User: My target is a Kazachstania protein similar to yeast MSL1, the U2B component of the U2 snRNP.

Target sequence: MSEPEPCNTLHVAGIPDSISSDRARESLYLLFSTYGEVIDIKLNFRTFRHRAFVTMATVDSANLARIALDKQSFFNSPLNIRFSNSITNDI

Starting antibody Fv: VH: EVQLQQSGPELVKPGASVKISCKASGYTSSSIHMNWVKQSHGKSLEWIGDIIPLIGLISYNQKFKARATLTVDKSSSTAYMELRSLTSEDSAVYYCVKRLPASSKHFFGRVWGTGTTVTVSS VL: DIVMTQSPASLAVSLGQRATISCRASKSASKYGVSFLHWYQQKPGQPPKLLIYLASNLQSGVPVRFSGSGSGTDFTLNIHPVEEEDVATYYCQHQFRSKTTFGSGTKLEIK

Structure prediction before any mutation:
């Protein structure tokens, strides 16, 4: 009940303020591409924390990336990665 | 096709340092994620460390942390591993290993360098 | 740190028979149903080559006579039928985030 349903879009938190959106996008793309095809990366730097939504080609590749990269150090900040839910995806 | 060419064999004295190069070709991305692995006389494999500049990460096996330094020169697509204070136990073949992104032909791809033999003799 | 223990250290198998190589991890190599355990083959004078990734997935270009199984702390590589070209040393590897550990290797020979 408290767990989001598996889907192909991941919510990624823990992106530090010290890097540009272009650098964050490039680094996230290459990091996640280890685990499958990355379809899209959405960043929102207008809010108070740098967060991203990463869409993988399949649910299985999204799940693998989530498990492999959660708490991974990213510019000295641990990533927090969860499956996105329908409310979060409706921006 | 991605290939990793390593520098040639090294014969060095105990207490010296060695710096091994690993040049990537056939792939021009500025992204360099390089692993380094030691293999003693065709036996066990030991991980030395990883360098991933795009996420600000350099990670070392604790066994090597005090003596090893991993660096990258992005302009030449070359990674380096320096090992200091050499002893006879450091005589081995050293490999660089690049992780490939997923593609239609390769999932979970790995490319190994040609290997660099280091011989430490007194 | 996770320790990978391989057995046997060496193995002699007749052509056409089955070779079975075991790898045991000191802690679980699995997280949420995904096993971060890989198998490599190294022929004399060559660098290692990836055979099996994530415990059971056959890498592109690897013959189907290679298979992997297991989860948690116990993993197995099977080769059936064994062919002459399979003479090599086989290594298991655990890799998770920024940590990598290899097993001690299993040398396969034809008897």
């Amino acid at each position: 009940m408290s767990e989001p349903e598996p889907c192909n879009t991941l919510h990624v938190a823990g992106i530090p303020d010290s890097i540009s959106s272009d650098r964050a996008r490039e680094s996230l793309y290459l990091l996640f591409s280890t685990y499958g095809e990355v379809i899209d990366i959405k960043l929102n730097f207008r809010t108070f924390r740098h967060r991203a939504f990463v869409t993988m080609a399949t649910v299985d590749s999204a799940n693998l990336a989530r498990i492999a990269l959660d708490k991974q150090s990213f510019f000295n900040s641990p990533l927090n990665i969860r499956f996105s839910n329908s409310i979060t995806n409706d921006i | 096709e991605v290939q990793l060419q390593q520098s040639g064999p090294e014969l060095v004295k105990p207490g010296a340092s060695v710096k091994i190069s690993c040049k990537a070709s056939g792939y021009t991305s500025s992204s360099i994620h390089m692993n380094w692995v030691k293999q003693s006389h065709g036996k066990s494999l030991e991980w030395i460390g990883d360098i991933i500049p795009l996420i600000g990460l350099i990670s070392y096996n604790q066994k090597f942390k005090a003596r090893a330094t991993l660096t990258v020169d992005k302009s030449s697509s070359t990674a380096y591993m320096e090992l200091r204070s050499l002893t006879s136990e450091d005589s081995a073949v050293y490999y660089c290993v690049k992780r490939l992104p997923a593609s239609s032909k390769h999932f979970f791809g790995r490319v190994w360098g040609t290997g660099t033999t280091v011989t430490v003799s007194s | 740190d996770i320790v990978m223990t391989q057995s046997p250290a060496s193995l002699a198998v007749s052509l056409g028979q089955r070779a079975t190589i075991s790898c045991r991890a000191s802690k679980s190599a699995s997280k949420y149903g995904v096993s971060f355990l890989h198998w490599y083959q190294q022929k004399p004078g060559q660098p290692p080559k990836l055979l099996i990734y994530l415990a059971s997935n056959l890498q592109s270009g690897v013959p189907v006579r290679f298979s992997g199984s297991g989860s948690g702390t116990d993993f197995t590589l099977n080769i059936h039928p064994v062919e002459e070209e399979d003479v090599a040393t086989y290594y298991c590897q655990h890799q998770f985030r920024s940590k990598t550990t290899f097993g001690s290797g299993t040398k396969l020979e034809i008897k």

How does the antibody sit?

Reply: All structures and binding effects here are computed, not measured. Numbering is sequential along each chain; antibody residues carry VH or VL, and unlabelled residues are the target's.

In CDR-H2, VH Leu54 lies against Ser27 and Leu30, while VH Ile55 contacts Leu31 and Phe74 and bonds backbone to backbone with Phe75. CDR-H3 meets the helix end from Ser33 to Gly36. CDR-L1 covers the helical patch of Leu64, Ile67 and Ala68, and VL Arg97 hydrogen-bonds to Asp70's backbone. This design is our initial parent sequence.

User: What does VH A102R + VL F36L do?

Reply: Predicted binding is sharply reduced, and no reliable pose emerges. VH Ala102 sits against Gly36, bonded to Ser33's backbone, where arginine may not fit. Leucine may also cover the Leu64 patch less fully than VL Phe36.

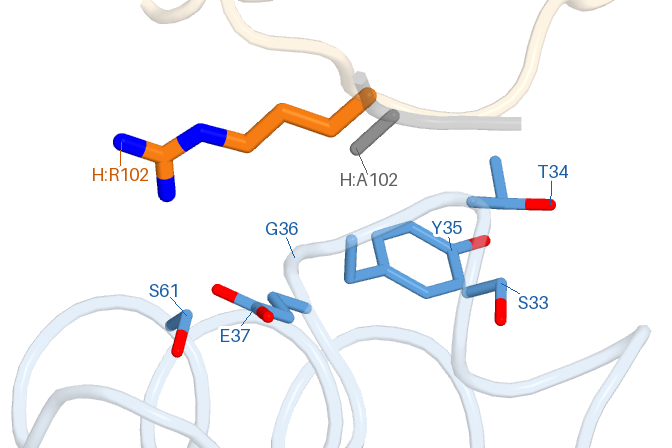
VH A102R near Ser33 and Gly36, with the old side chain gray, the new orange and target residues blue. Only one of the repeated predictions is pictured each time, with dashes for its possible hydrogen bonds; the description keeps to bonds found in a majority of the models.

User: And VH S31K + VL F36Y + VL F96L?

Reply: This mutant has greatly reduced predicted binding and an uncertain placement. VH Ser31 and VL Phe96 only graze the target, so one suspect is the hydroxyl added to VL Phe36 over a nonpolar patch.

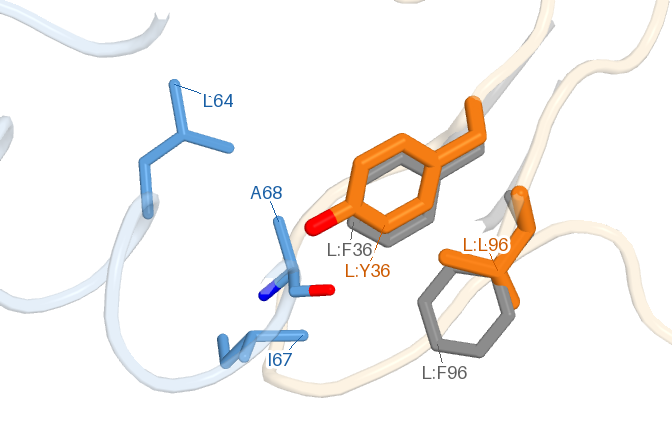
VL F36Y + F96L overlaid on the parent pose, beside Leu64, Ile67 and Ala68.

User: What about VH L57I + VH F107L + VL R97Y?

Reply: Predicted binding is heavily reduced, without a trustworthy pose. The edits remove VH Phe107's ring from Tyr35 and the arginine bonded to Asp70, while VH Leu57 is marginal. The cause cannot be singled out.

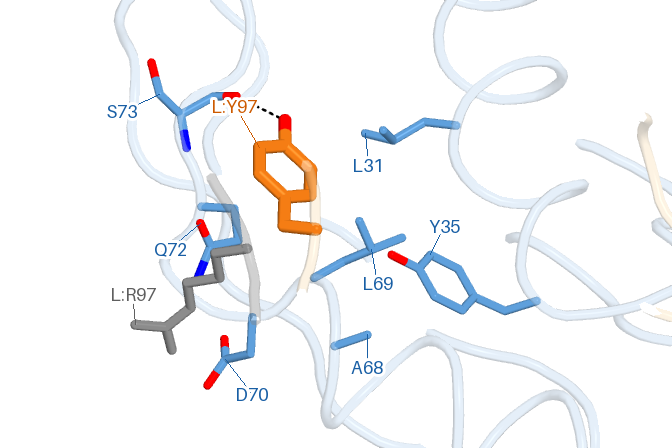
VL R97Y near Ala68, Asp70 and Gln72.

User: VH L54F?

Reply: Predicted binding is greatly improved. VH Phe54 keeps the backbone hydrogen bond to Ser27, and its packing moves from Ser27 and Leu30 to Leu30 and Leu31. The broad ring probably buries these helical leucines better. This becomes the parent sequence.

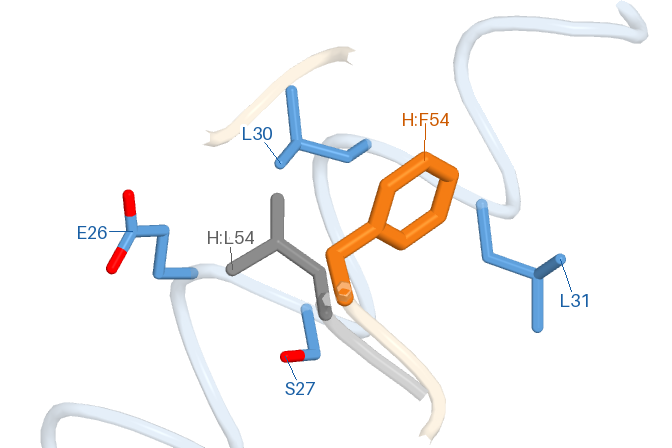
VH L54F beside Ser27, Leu30 and Leu31.

User: How about VH P53V + VH F54L + VL R97N?

Reply: The result is much reduced predicted binding. VH Val53 gains a backbone hydrogen bond to Arg23, but VH Leu54 gives up Leu31, and the shorter VL Asn97 loses the Asp70 bond. Reversing the beneficial ring substitution probably contributes.

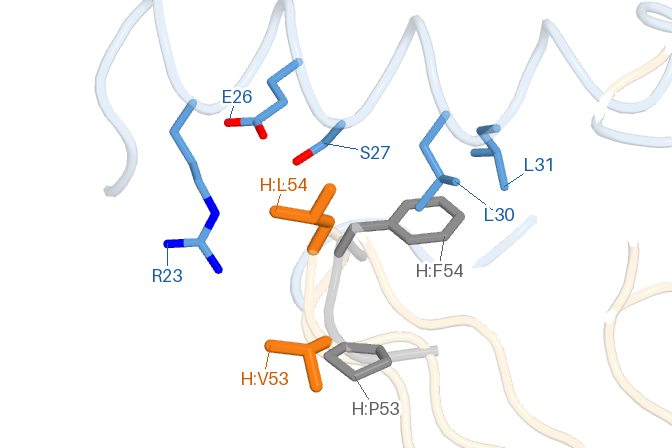
VH F54L + P53V beside Arg23, Ser27, Leu30 and Leu31.

User: VL F96I?

Reply: Predicted binding is essentially unchanged, so the parent sequence stays. Both side chains merely brush Ile67 and Ala68, suggesting no ring is needed here.

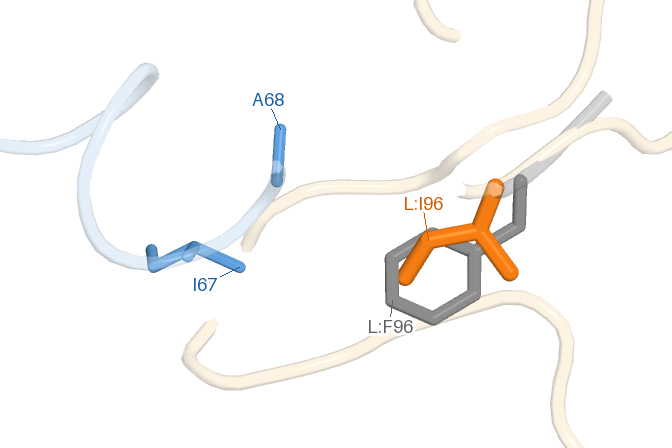
VL F96I near Ile67 and Ala68.

User: What happens with VL S98K?

Reply: Predicted binding is reduced. Serine skims Gln72, and lysine only skims Ser73. Neighbouring VL Arg97 now lies near Lys71, so crowded positive charge may be responsible. VH Pro101 also loses Ser33.

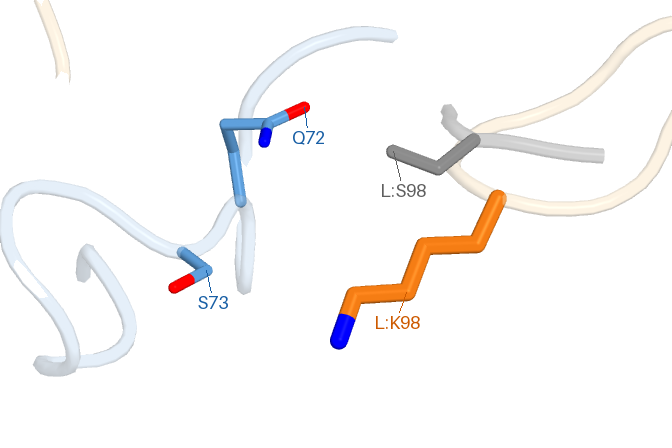
VL S98K near Gln72 and Ser73.

User: And VH F54I + VL V34I?

Reply: This pair gives reduced predicted binding. VH Ile54 keeps the ring's partners, and VL Ile34 adds Leu64 to Ile67, so the contacts don't explain it. A branched side chain may cover Leu30 and Leu31 less snugly.

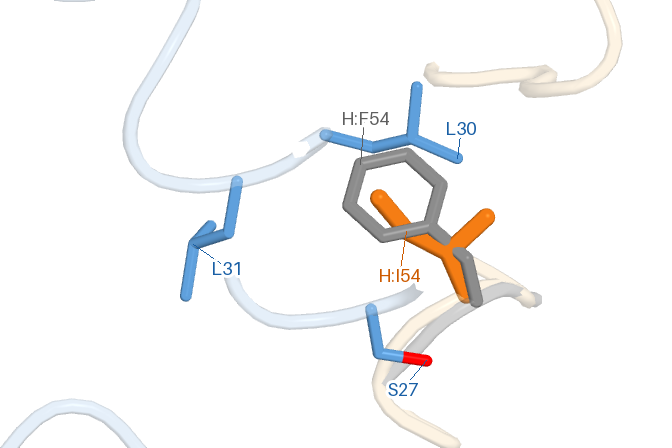
VH F54I beside Ser27, Leu30 and Leu31.

User: VH S30Y + VH F54Q + VH P101Y?

Reply: Predicted binding is reduced. VH Tyr30 settles against Leu30 and VH Tyr101 adds Thr34, but VH Gln54 loses Leu31. Its polar amide probably suits the leucines poorly.

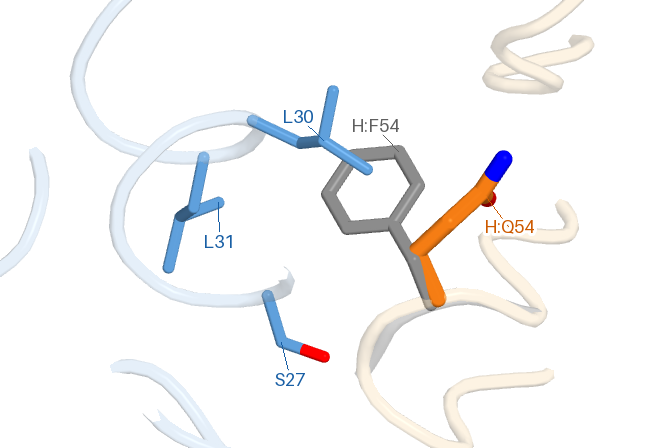
VH F54Q beside Ser27, Leu30 and Leu31.

User: What of VH S31T + VH I55V + VL R97M?

Reply: Together they leave predicted binding about unchanged, and are not kept. VH Thr31 rests on Leu30. The smaller VH Val55 loses Gln72 but retains Leu31, Phe74 and the Phe75 bond. VL Met97 still touches Lys71 without bonding to Asp70, so that bond looks dispensable here.

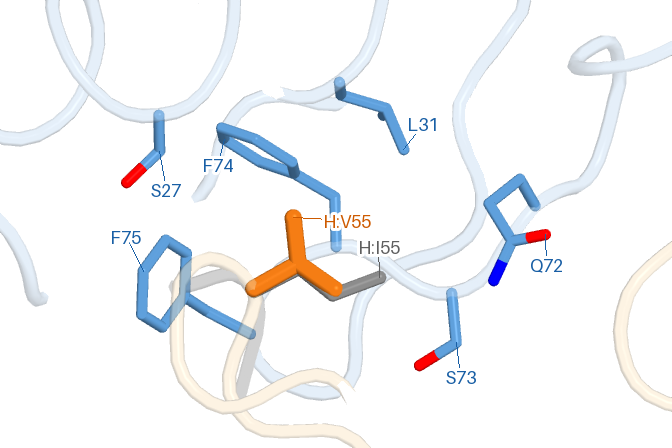
VH I55V among Leu31, Gln72, Phe74 and Phe75.

User: VH F107P + VL Q95E?

Reply: Predicted binding is improved, making this the parent sequence. The contacts offer little explanation: VH Pro107 gives up Tyr35 and Leu64, and VL position 95 has no steady contact before or after. VH Ala102 does gain Tyr35, so proline may favorably reshape CDR-H3, though either edit could be responsible.

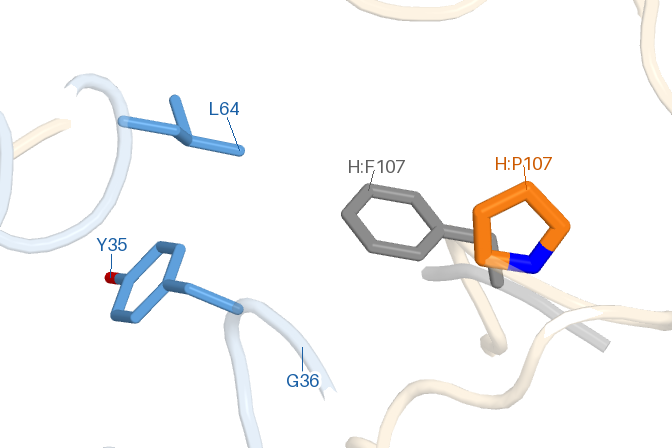
VH F107P near Tyr35, Gly36 and Leu64.

User: How does VH F54M + VH A102D fare?

Reply: Its predicted binding is reduced. Flexible VH Met54 loses Leu31. VH Asp102 adds a hydrogen bond to Gly36's backbone, while VH Arg99 loses its bond to Tyr35. The missing ring or a partly buried charge could be the cost.

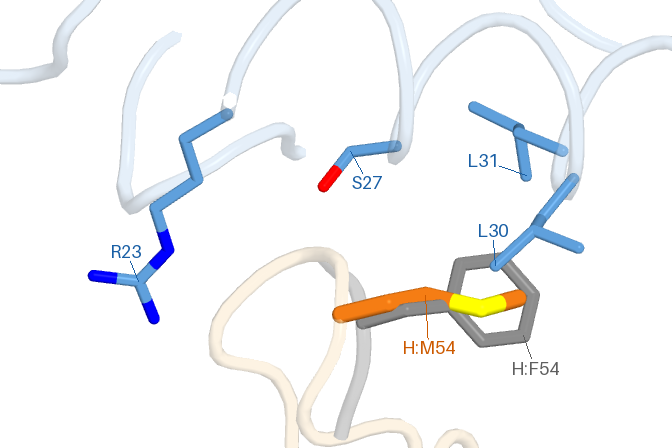
VH F54M beside Ser27, Leu30 and Leu31.

User: VH I55K?

Reply: This edit alone leaves predicted binding drastically reduced, with no dependable pose. VH Ile55 nestles against Leu31, Gln72 and Phe74, a largely nonpolar site that probably cannot accommodate lysine's charge.

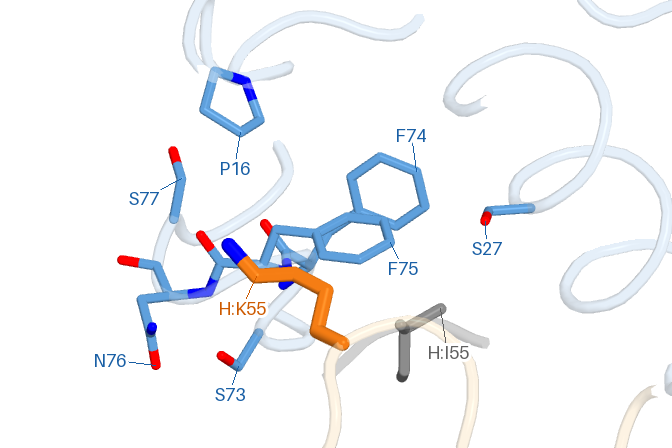
VH I55K overlaid on the parent pose, near Phe74 and Phe75.

User: And VH G56W + VH R99S?

Reply: Predicted binding is roughly unchanged, and the parent sequence stands. Where glycine hardly reaches Phe75, VH Trp56 spreads over Ile19, Arg23 and Phe75, but VH Ser99 forfeits the Tyr35 bond. Gain and loss may cancel.

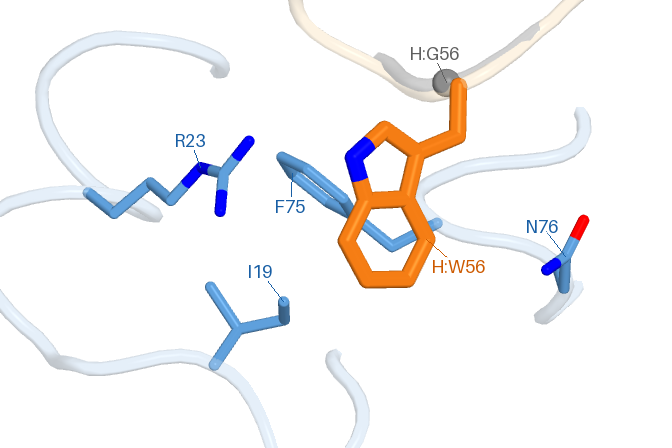
VH G56W beside Ile19, Arg23 and Phe75.

User: VH G56K + VL F36Y + VL L54K?

Reply: Predicted binding is severely reduced, and the pose is unresolved. VH Lys56 brings charge near Phe75, while both VL edits add polarity to side chains covering Leu64, which likely suits that hydrophobic patch badly.

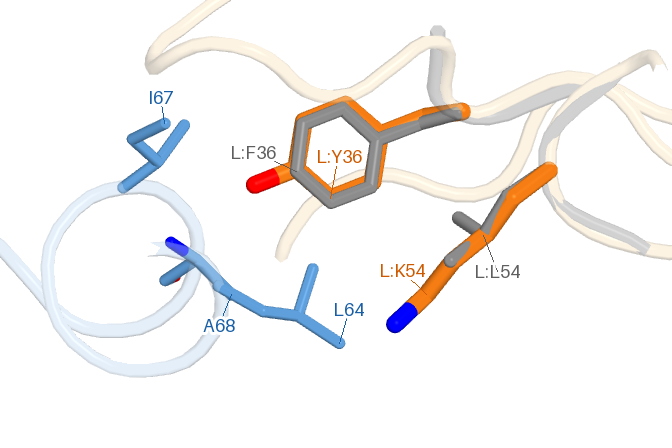
VL F36Y + L54K overlaid on the parent pose, beside Leu64, Ile67 and Ala68.

User: What about VH G56D + VH H106G + VL Y32S?

Reply: The mutant shows improved predicted binding and becomes the parent sequence. VH Asp56 lies against Phe75, and VL Ser32 retains Ile67 without a ring. VH position 106 still has no steady contact, but glycine may let CDR-H3 settle: VH Pro107 gains Tyr35 and Leu64, and VH Phe108 gains Tyr35, although VH Arg99's bond disappears. No edit can take sole credit.

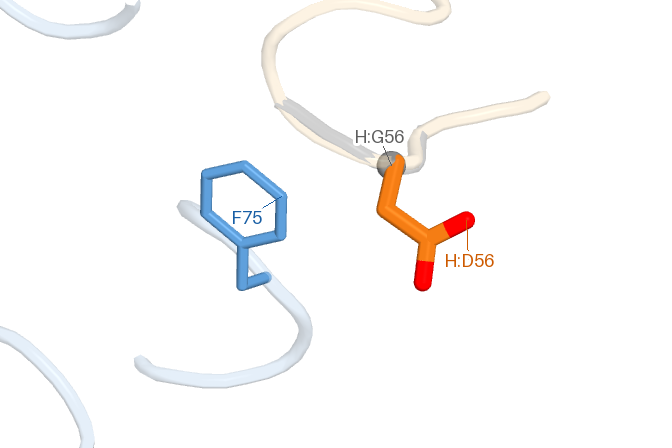
VH G56D beside Phe75.

User: VH I55S + VL K31F?

Reply: Predicted binding is strongly reduced, and the pose shifts. VH Ser55 loses Leu31, Phe74 and the Phe75 bond, while VH Phe54 leaves Ser27 and Leu30. VL Phe31 meets Phe74 and Phe75, whereas the lysine touches Ile67. Serine is probably too small and polar to anchor CDR-H2.

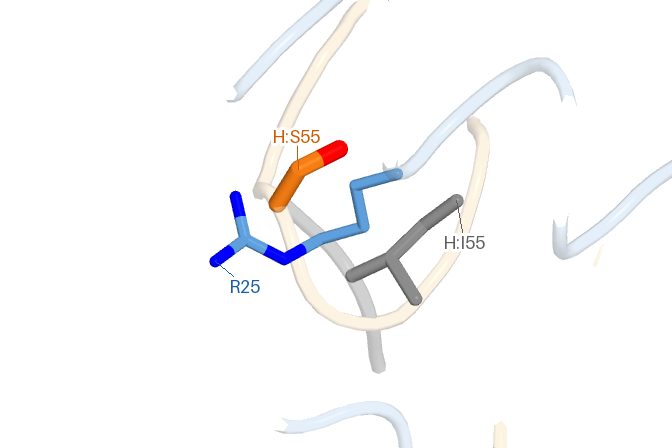
VH I55S near Arg25, with the old binder overlaid on the new pose.

User: And VL V34Y?

Reply: Predicted binding is effectively unchanged, so the edit is dropped. Tyrosine keeps Ile67 and adds packing and hydrogen bonds with Asn63 and Leu64's backbone. Those bonds may simply replace bonds to water.

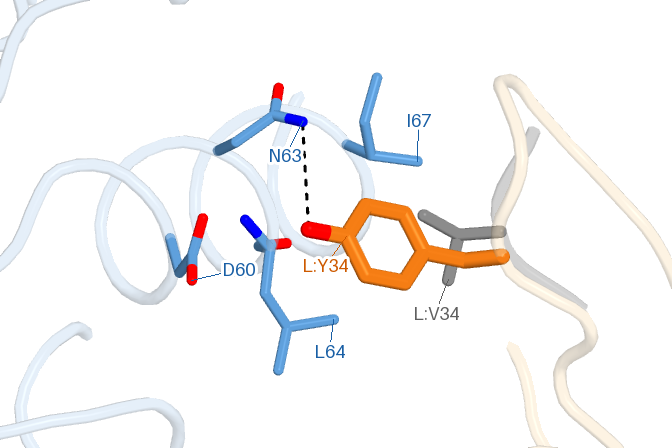
VL V34Y beside Asn63, Leu64 and Ile67.

User: Which design is best overall, and what does this target want?

Reply: The best carries VH L54F + G56D + H106G + F107P and VL Y32S + Q95E. Its predicted binding is greatly improved over the start, with a confidently modelled interface.

Final sequence: VH: EVQLQQSGPELVKPGASVKISCKASGYTSSSIHMNWVKQSHGKSLEWIGDIIPFIDLISYNQKFKARATLTVDKSSSTAYMELRSLTSEDSAVYYCVKRLPASSKGPFGRVWGTGTTVTVSS VL: DIVMTQSPASLAVSLGQRATISCRASKSASKSGVSFLHWYQQKPGQPPKLLIYLASNLQSGVPVRFSGSGSGTDFTLNIHPVEEEDVATYYCQHEFRSKTTFGSGTKLEIK

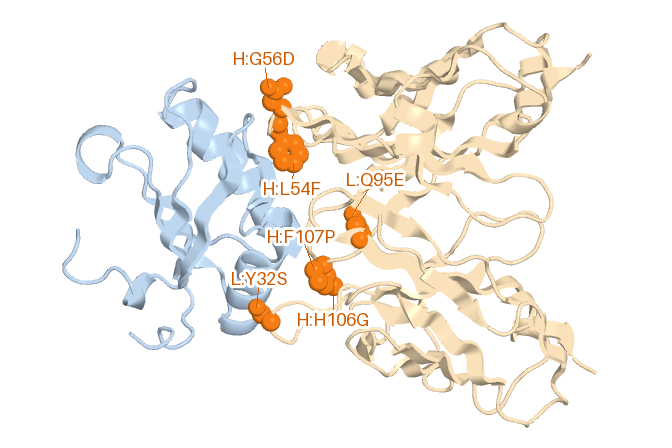
The final complex, with the target pale blue, the binder pale orange and changed side chains as orange spheres.

The predictions favor a hydrophobic CDR-H2 anchor. Phenylalanine at VH 54, covering Leu30 and Leu31, is the only gain traced to a single edit. VH 55 suits a branched nonpolar side chain against Leu31 and Phe74, with its backbone bonded to Phe75.

In CDR-H3, they favor small VH Ala102 against Ser33 and Gly36, with VH Pro107 and Phe108 on Tyr35. Nonpolar VL Val34, Phe36 and Leu54 cover the Leu64 and Ile67 patch, though the case for the latter two rests on combined edits.

They disfavor losing the VH 54 ring, charged or polar residues at VH 55, and lysine at VL 98. Extra contacts or hydrogen bonds do not by themselves ensure better predicted binding.